# Editing a helical minibinder against an Actinomyces oris L,D-transpeptidase

The target is an L,D-transpeptidase from Actinomyces oris, possibly a single domain of the full protein.

Target sequence: MPHSTENRVVPNGPERFAYQAKAGEKWVDVNLTDSTPTAYEGQKVVYGPILINHGGVGHETVTGNYKIYLRYQAQDMGCTPEWPYCERGVPWVSYWLDSYALHGAPWVKEFGIGTDESSHGCINIPVPDAQAIWQWSEIGTTVVTHY

The binder, a 75-residue miniprotein, starts as: QPSDEAVLRELFAMDDMPDFFELLSAFIAHKRPDLAGGGNDPYTYELSPEQKAELADAKGDPDAQLAIVERILRR

Computed backbone of the complex, before any changes:
């Protein structure tokens, strides 16, 4: 079976597919169809929605319910033979599965739906918005990715 | 790295032990991918029952928990 955790992707809020957050729980709802993360506490929007870029064809962002397990204020990403890219000093990094992260993407010129600015699976966020999400979030914050 | 220690100390402060083990397993697998995949999940390090017991026994002593994790990462 693929490593997708589709049984962990649950509708939240007033929409039929919303994740069932606990009262006051911090979580990020990443809508891959609209290319928007929204930060919640329970059912309350606290930041966003924000236009971002996610994984392109052949590198589609995985779907599921994940938790942030590693965070850096800045980190070099890629820069090894396993990855087709190398970006230095990537800001506001939060890993939620393997090498997949939410992070600032200062190299991106345009955010929103389009394959020319797509990522290799990470959620590429405008730097000020990535900072806001990072400073609000913590280890254990839920990240839900879905279409 | 100092940022890695800060993250580990946040993990050590978690009250829910199953969540703690899950996230620590992902942290270790991220730092040492060659140790990952011992179970059905290729993205996590499988903590042994002995390792889980040591970490639980050290709850409330983050320096002791840090030493346990550093020993795993040096394997």

The site comprises the target's strand from Lys67 to Tyr72, the nearby Tyr95, Leu97 and Asp98, and a loop bearing Ile139. The binder meets it with its first two helices and a loop residue, Tyr43. Each trial is compared with the parent, the best design up to that point. All structures and binding effects here are computed, and only experiments could confirm them.

## Trial 1: alanine 26 to valine

Changing alanine 26 to valine makes the design far inferior by the score. In the parent, this helix 2 alanine rests against target Tyr69, while the variant has no reliable predicted placement. Valine branches at its beta carbon, right beside the backbone, which may strain the helix or crowd the tyrosine.

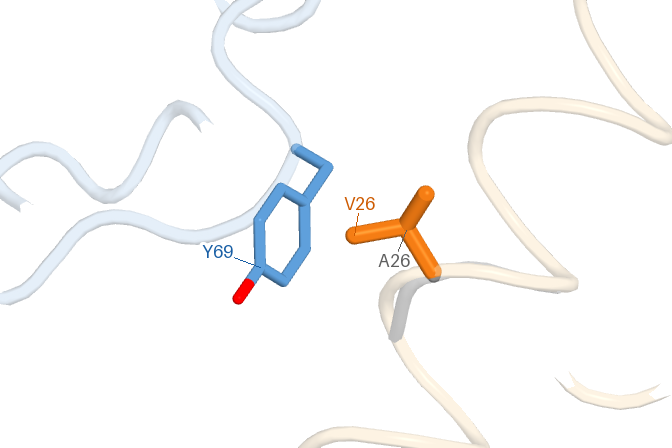
Alanine 26 to valine, overlaid on the parent's pose near target Tyr69, with the old side chain gray, the new one orange and target residues blue. These views use one predicted model apiece and draw its polar contacts as dashes; only those that persist from model to model count as bonds in the text.

## Trial 2: leucine 23 to methionine

With leucine 23 changed to methionine, the score rates the design far inferior. The helix 2 leucine lies against target Lys67 and Tyr69, and the complex becomes uncertain without it. Methionine is also hydrophobic, so leucine's compact, forked shape probably matters.

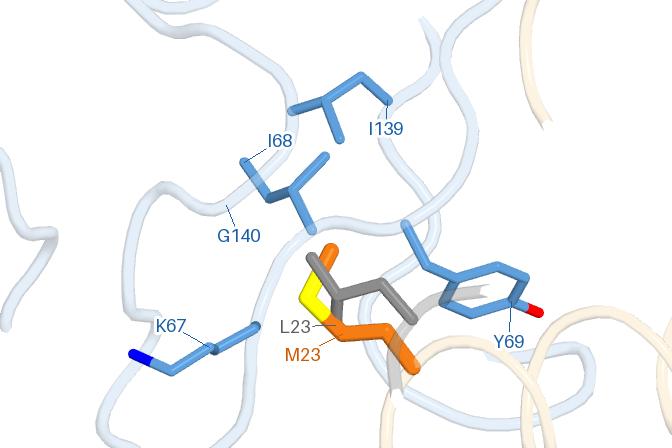
Leucine 23 to methionine, near target Lys67, Tyr69 and Ile139.

## Trial 3: leucine 23 to histidine

The edit of leucine 23 to histidine is far inferior to the parent by the score. Again no dependable binding arrangement emerges. A flat, polar ring is plausibly a poor match for the hydrocarbon stem of target Lys67 and the ring of Tyr69.

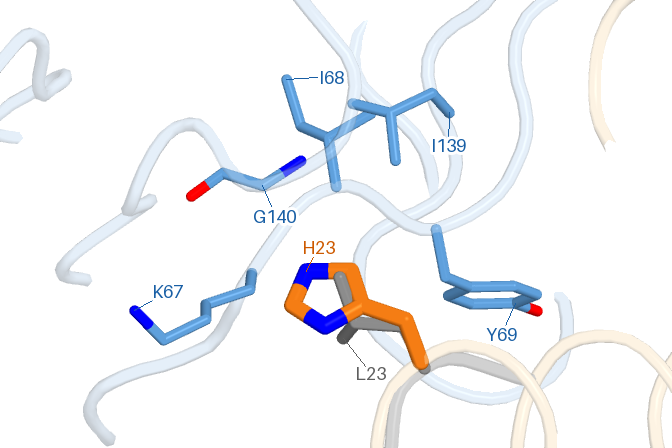
Leucine 23 to histidine, overlaid on the parent's pose near target Lys67, Tyr69 and Ile139.

## Trial 4: glutamine 1 to serine and asparagine 40 to lysine

Together, glutamine 1 to serine and asparagine 40 to lysine leave the design level with the parent. Both are loop positions with no consistent target contact before or after, which fits the result. Neither edit is kept.

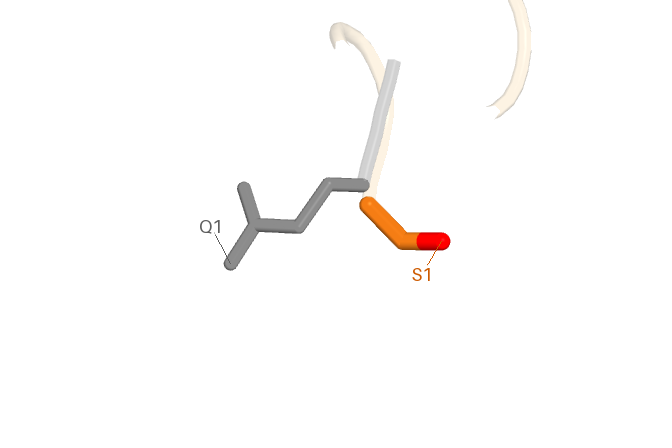
Glutamine 1 to serine, with no target residue close enough to draw.

## Trial 5: lysine 31 to serine

Changing lysine 31 to serine is inferior by the score. The lysine extends from helix 2 to hydrogen-bond with target Tyr72, whereas serine holds no lasting contact. Its hydroxyl could form such a bond, but the side chain seems too short.

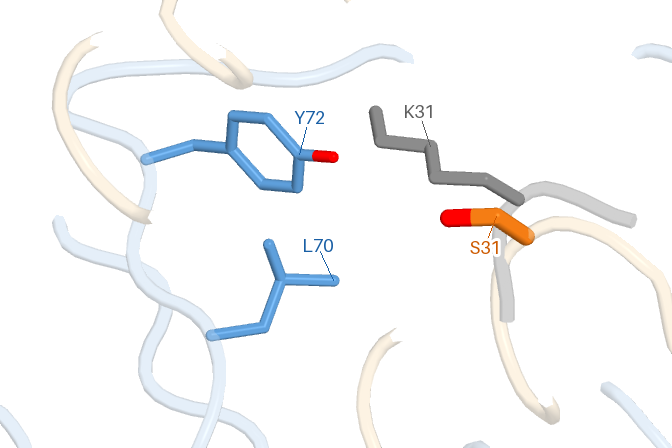
Lysine 31 to serine, beside target Leu70 and Tyr72.

## Trial 6: alanine 26 to isoleucine

Alanine 26 to isoleucine yields a far inferior design by the score. The parent's contact with target Tyr69 gives way to an unresolved placement. Isoleucine shares valine's beta branch, strengthening the suspicion that bulk next to the backbone is unwelcome here.

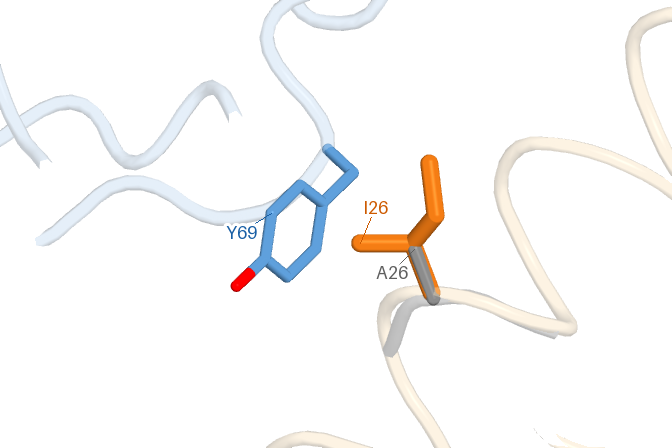
Alanine 26 to isoleucine, overlaid on the parent's pose beside target Tyr69.

## Trial 7: serine 3 to alanine and leucine 23 to lysine

Combining serine 3 to alanine with leucine 23 to lysine proves far inferior by the score. The variant cannot be placed with confidence. Binder Ser3, in helix 1, only grazes target Tyr72, while the new lysine would put a positive charge near target Lys67. Earlier results make position 23 the likelier cause, though this trial cannot separate the edits.

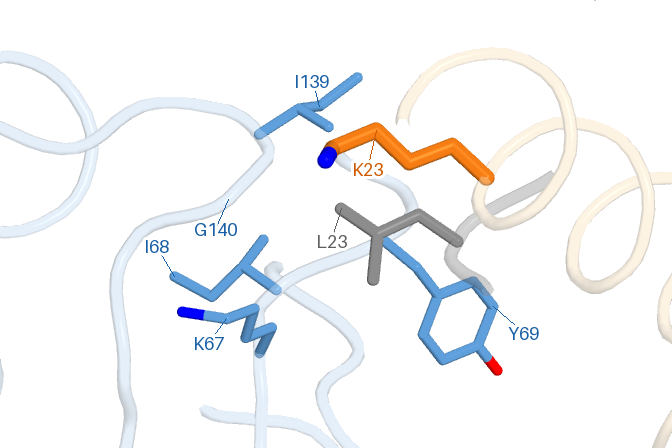
Leucine 23 to lysine, near target Lys67, Tyr69 and Ile139.

## Trial 8: leucine 11 to alanine

By the score, leucine 11 to alanine is far inferior. The helix 1 leucine makes a hydrophobic contact with target Ile139, and the variant's docking is uncertain. A lone methyl group probably leaves a gap there and may also loosen the binder's own packing.

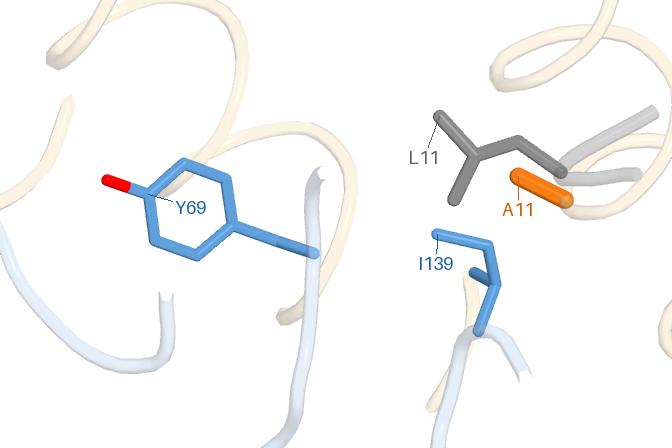
Leucine 11 to alanine, near target Tyr69 and Ile139.

## Trial 9: valine 7 to serine

Changing valine 7 to serine is superior by the score, and this design becomes the parent. The helix 1 valine touches target Leu70 and Ile139. Serine keeps the Leu70 contact, gives up Ile139 and hydrogen-bonds to the backbone of target Arg71. A small hydroxyl side chain appears to suit this spot because it satisfies a polar group on the strand, which valine cannot do.

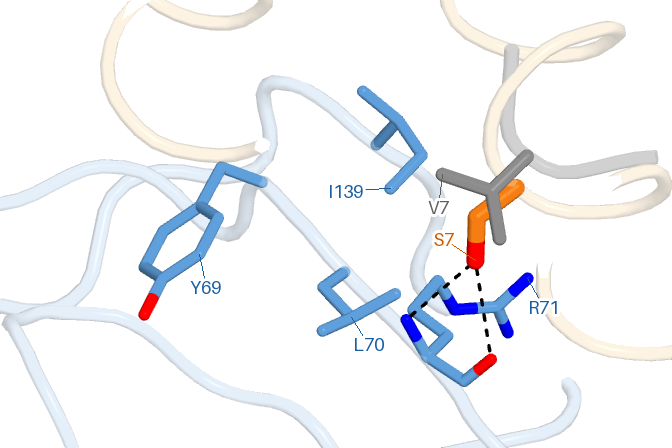
Valine 7 to serine, among target Leu70, Arg71 and Ile139.

## Trial 10: leucine 11 to proline

Leucine 11 to proline leaves the design far inferior by the score. No trustworthy complex is predicted. Like alanine, proline removes the side chain that reaches target Ile139, and its lack of a backbone NH may also distort helix 1.

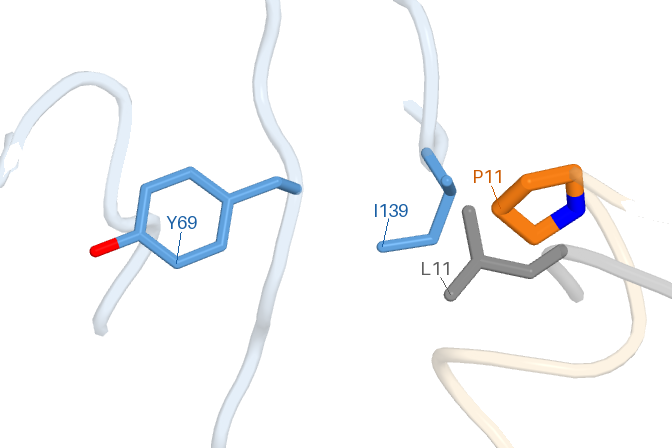
Leucine 11 to proline, near target Tyr69 and Ile139.

## Trial 11: lysine 31 to glutamate

The score marks lysine 31 to glutamate as inferior. The hydrogen bond to target Tyr72 disappears, and glutamate only brushes that residue and Leu70. Binder Asp4 gains a packing contact with the same tyrosine, apparently too little to compensate.

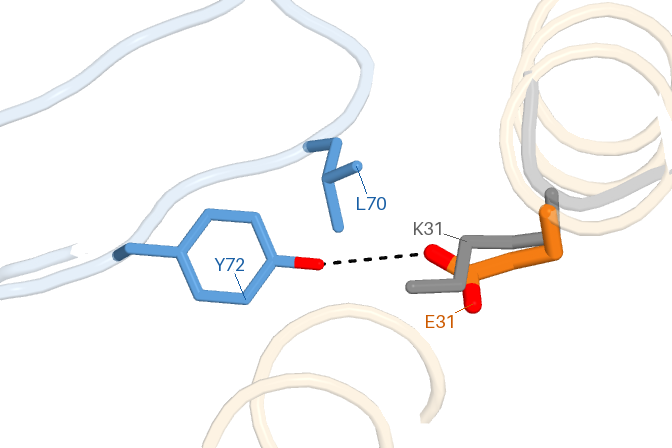
Lysine 31 to glutamate, beside target Leu70 and Tyr72.

## Trial 12: glutamate 10 to aspartate and histidine 30 to valine

Made together, glutamate 10 to aspartate and histidine 30 to valine are far inferior by the score. In the parent, Glu10 of helix 1 forms a salt bridge with target Arg71, lies against Ile139 and hydrogen-bonds to its backbone. Binder His30, in helix 2, nestles among target Tyr69, Leu70 and Tyr95, hydrogen-bonding to Tyr69 and the Asp98 backbone.

The variant has no convincing placement. Aspartate shortens the acid's reach and valine has no polar group, so either edit, or both, could be responsible.

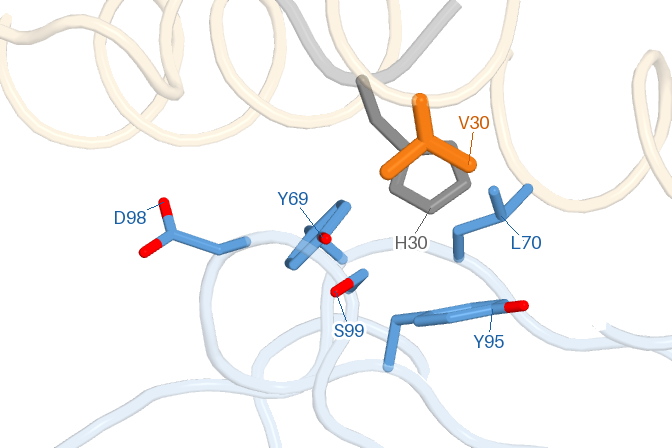
Histidine 30 to valine, among target Tyr69, Leu70, Tyr95 and Asp98.

## Trial 13: alanine 26 to glutamine

With alanine 26 changed to glutamine, the design is superior by the score and takes over as parent. Both residues lie against target Tyr69, so the contacts alone do not explain the gain. Glutamine is unbranched near the backbone and sits well in helices, which may let it cover more of the ring without the difficulty seen with valine and isoleucine.

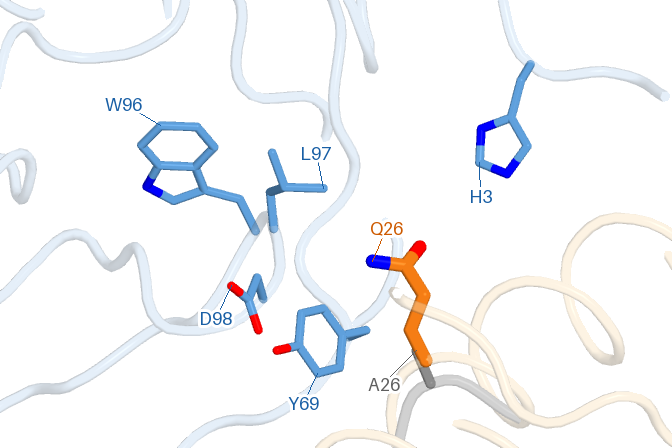
Alanine 26 to glutamine, near target Tyr69, Trp96, Leu97 and Asp98.

## Trial 14: histidine 30 to arginine

Histidine 30 to arginine scores about even with the parent. Arginine still touches target Tyr69 and bonds to the Asp98 backbone. It trades the Tyr69 hydrogen bond for one to Tyr95, and the Leu70 contact for one with Ser99. The exchanges seem to balance, and histidine stays.

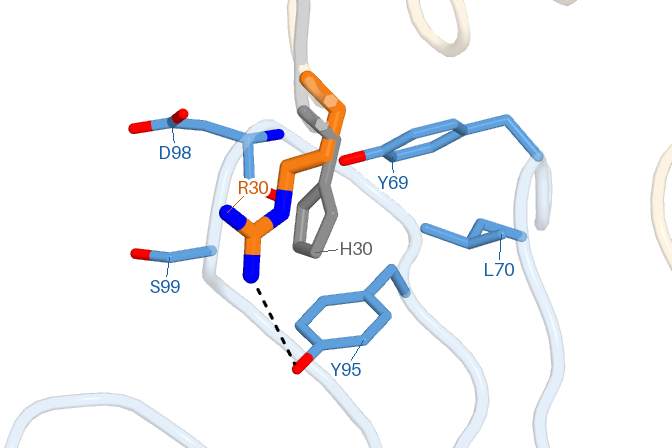
Histidine 30 to arginine, among target Tyr69, Tyr95, Asp98 and Ser99.

## Trial 15: serine 3 to glutamine and methionine 14 to valine

The pairing of serine 3 to glutamine and methionine 14 to valine is superior by the score, and both edits pass into the new parent. Glutamine preserves the serine's contact with target Tyr72 and adds hydrogen bonds to the backbone of target Gln73 and Ala74. In the loop after helix 1, methionine skims target Ile139 and Gly140, and valine skims only Ile139.

Meanwhile, binder Ser7 loses its contact with target Leu70, and binder Glu10 its bond to the Ile139 backbone. The new hydrogen bonds are a tempting explanation, but neither edit is tested alone.

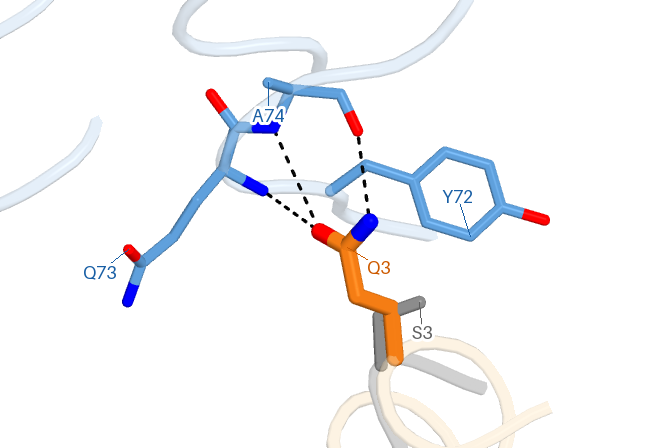
Serine 3 to glutamine, beside target Tyr72, Gln73 and Ala74.

## Trial 16: lysine 31 to tryptophan

Changing lysine 31 to tryptophan gives an inferior design by the score. Despite its size, the indole makes only glancing contact with target Leu70 and Tyr72. All three replacements lose lysine's hydrogen bond to that tyrosine, suggesting that its long, amine-tipped chain is what counts.

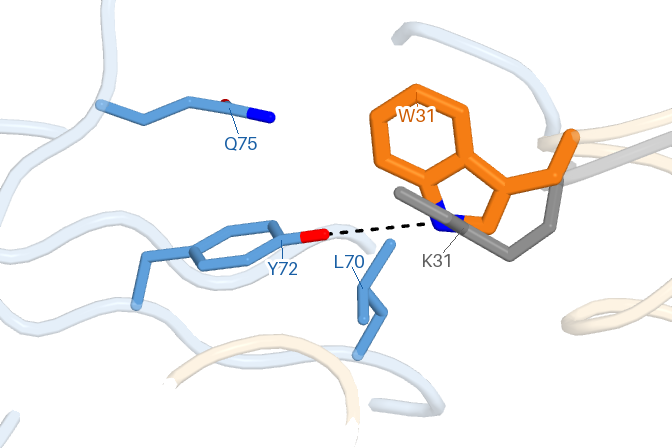
Lysine 31 to tryptophan, near target Leu70, Tyr72 and Gln75.

## Trial 17: histidine 30 to lysine

The score finds little difference when histidine 30 is changed to lysine. Lysine fits against target Tyr69, Tyr95, Asp98 and Ser99 without either of histidine's hydrogen bonds. Those bonds therefore look dispensable if the space is filled, perhaps helped by a positive charge near the aspartate. The parent keeps histidine.

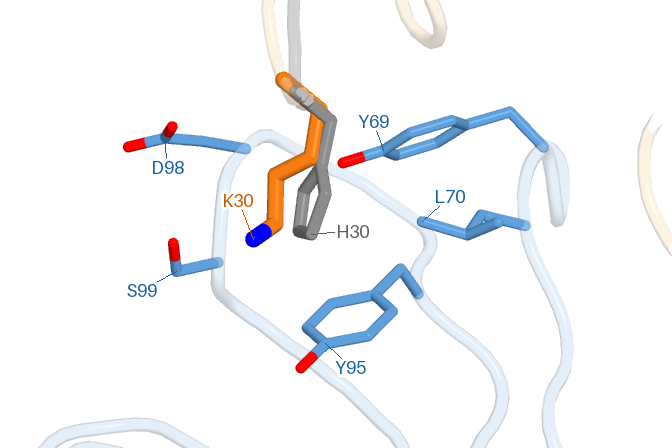
Histidine 30 to lysine, among target Tyr69, Tyr95, Asp98 and Ser99.

## Trial 18: glutamine 3 to asparagine

Glutamine 3 to asparagine is on a par with the parent and is not adopted. The shorter amide still touches target Tyr72 but no longer bonds to the backbone of Gln73 and Ala74. Losing those bonds at no clear cost weakens the idea that they explain the gain in trial 15.

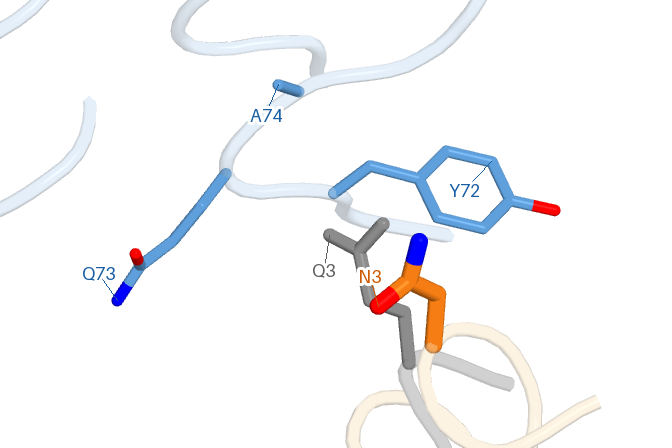
Glutamine 3 to asparagine, beside target Tyr72, Gln73 and Ala74.

## Trial 19: glutamine 26 to phenylalanine

Changing glutamine 26 to phenylalanine leaves the score essentially unchanged, so glutamine remains. The ring likewise lies against target Tyr69, and binder Leu23 picks up a contact with target Gly140. Since so large a residue is tolerated, beta branching explains the valine and isoleucine results better than size does.

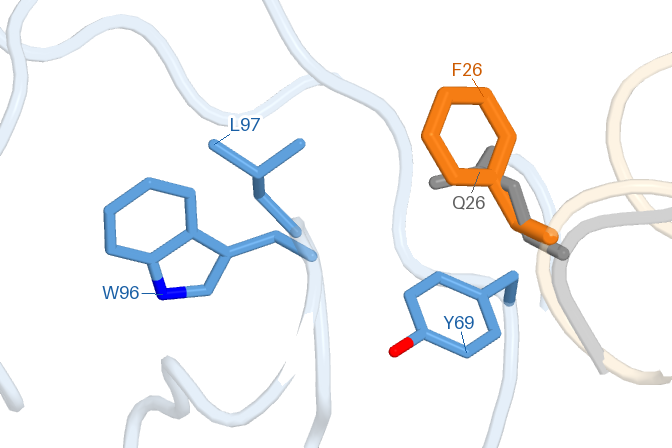
Glutamine 26 to phenylalanine, near target Tyr69, Trp96 and Leu97.

## The resulting design

The best design overall comes from trial 15 and carries valine 7 to serine, alanine 26 to glutamine, serine 3 to glutamine and methionine 14 to valine. It is far superior to the start by the score, and its interface is predicted with confidence.

Final sequence: QPQDEASLRELFAVDDMPDFFELLSQFIAHKRPDLAGGGNDPYTYELSPEQKAELADAKGDPDAQLAIVERILRR

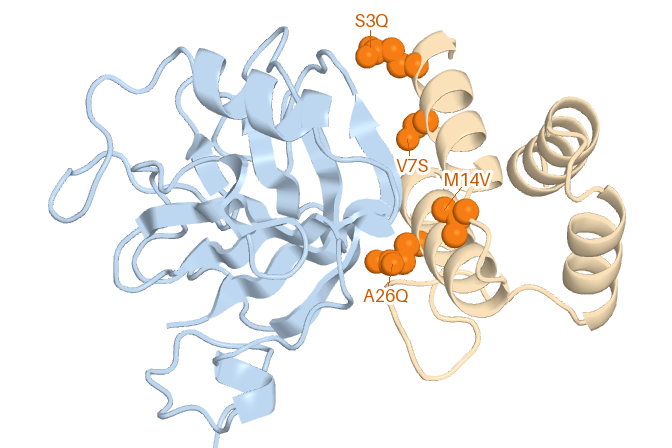
The whole final complex, with the target pale blue, the binder pale orange and the side chains that differ from the start as orange spheres.

## What this target wants from a binder

The predictions favor two hydrophobic anchors: binder Leu11 against target Ile139, and binder Leu23 against target Lys67 and Tyr69. Every variant that replaces either one fares far worse, even with methionine at 23.

Along the target strand, they favor well-placed polar groups: serine at binder position 7 for the Arg71 backbone, and lysine at 31 for Tyr72, in preference to serine, glutamate or tryptophan. Binder Glu10, with its salt bridge to target Arg71, is prudent to keep, though it is never edited alone.

Around target Tyr69 there is more freedom. Binder position 26 does best with glutamine or phenylalanine, and beta-branched residues should be avoided there. Position 30 accepts histidine, arginine or lysine, while valine is suspect from a paired edit. Near target Tyr72, glutamine and asparagine serve about equally at binder position 3, with valine at 14 in both cases.

Binder Asp4, Asp19, Phe27 and Tyr43 also meet the target, at Tyr72, Lys67, Leu70 and the Leu97–Asp98 pair respectively, but their preferences remain untested.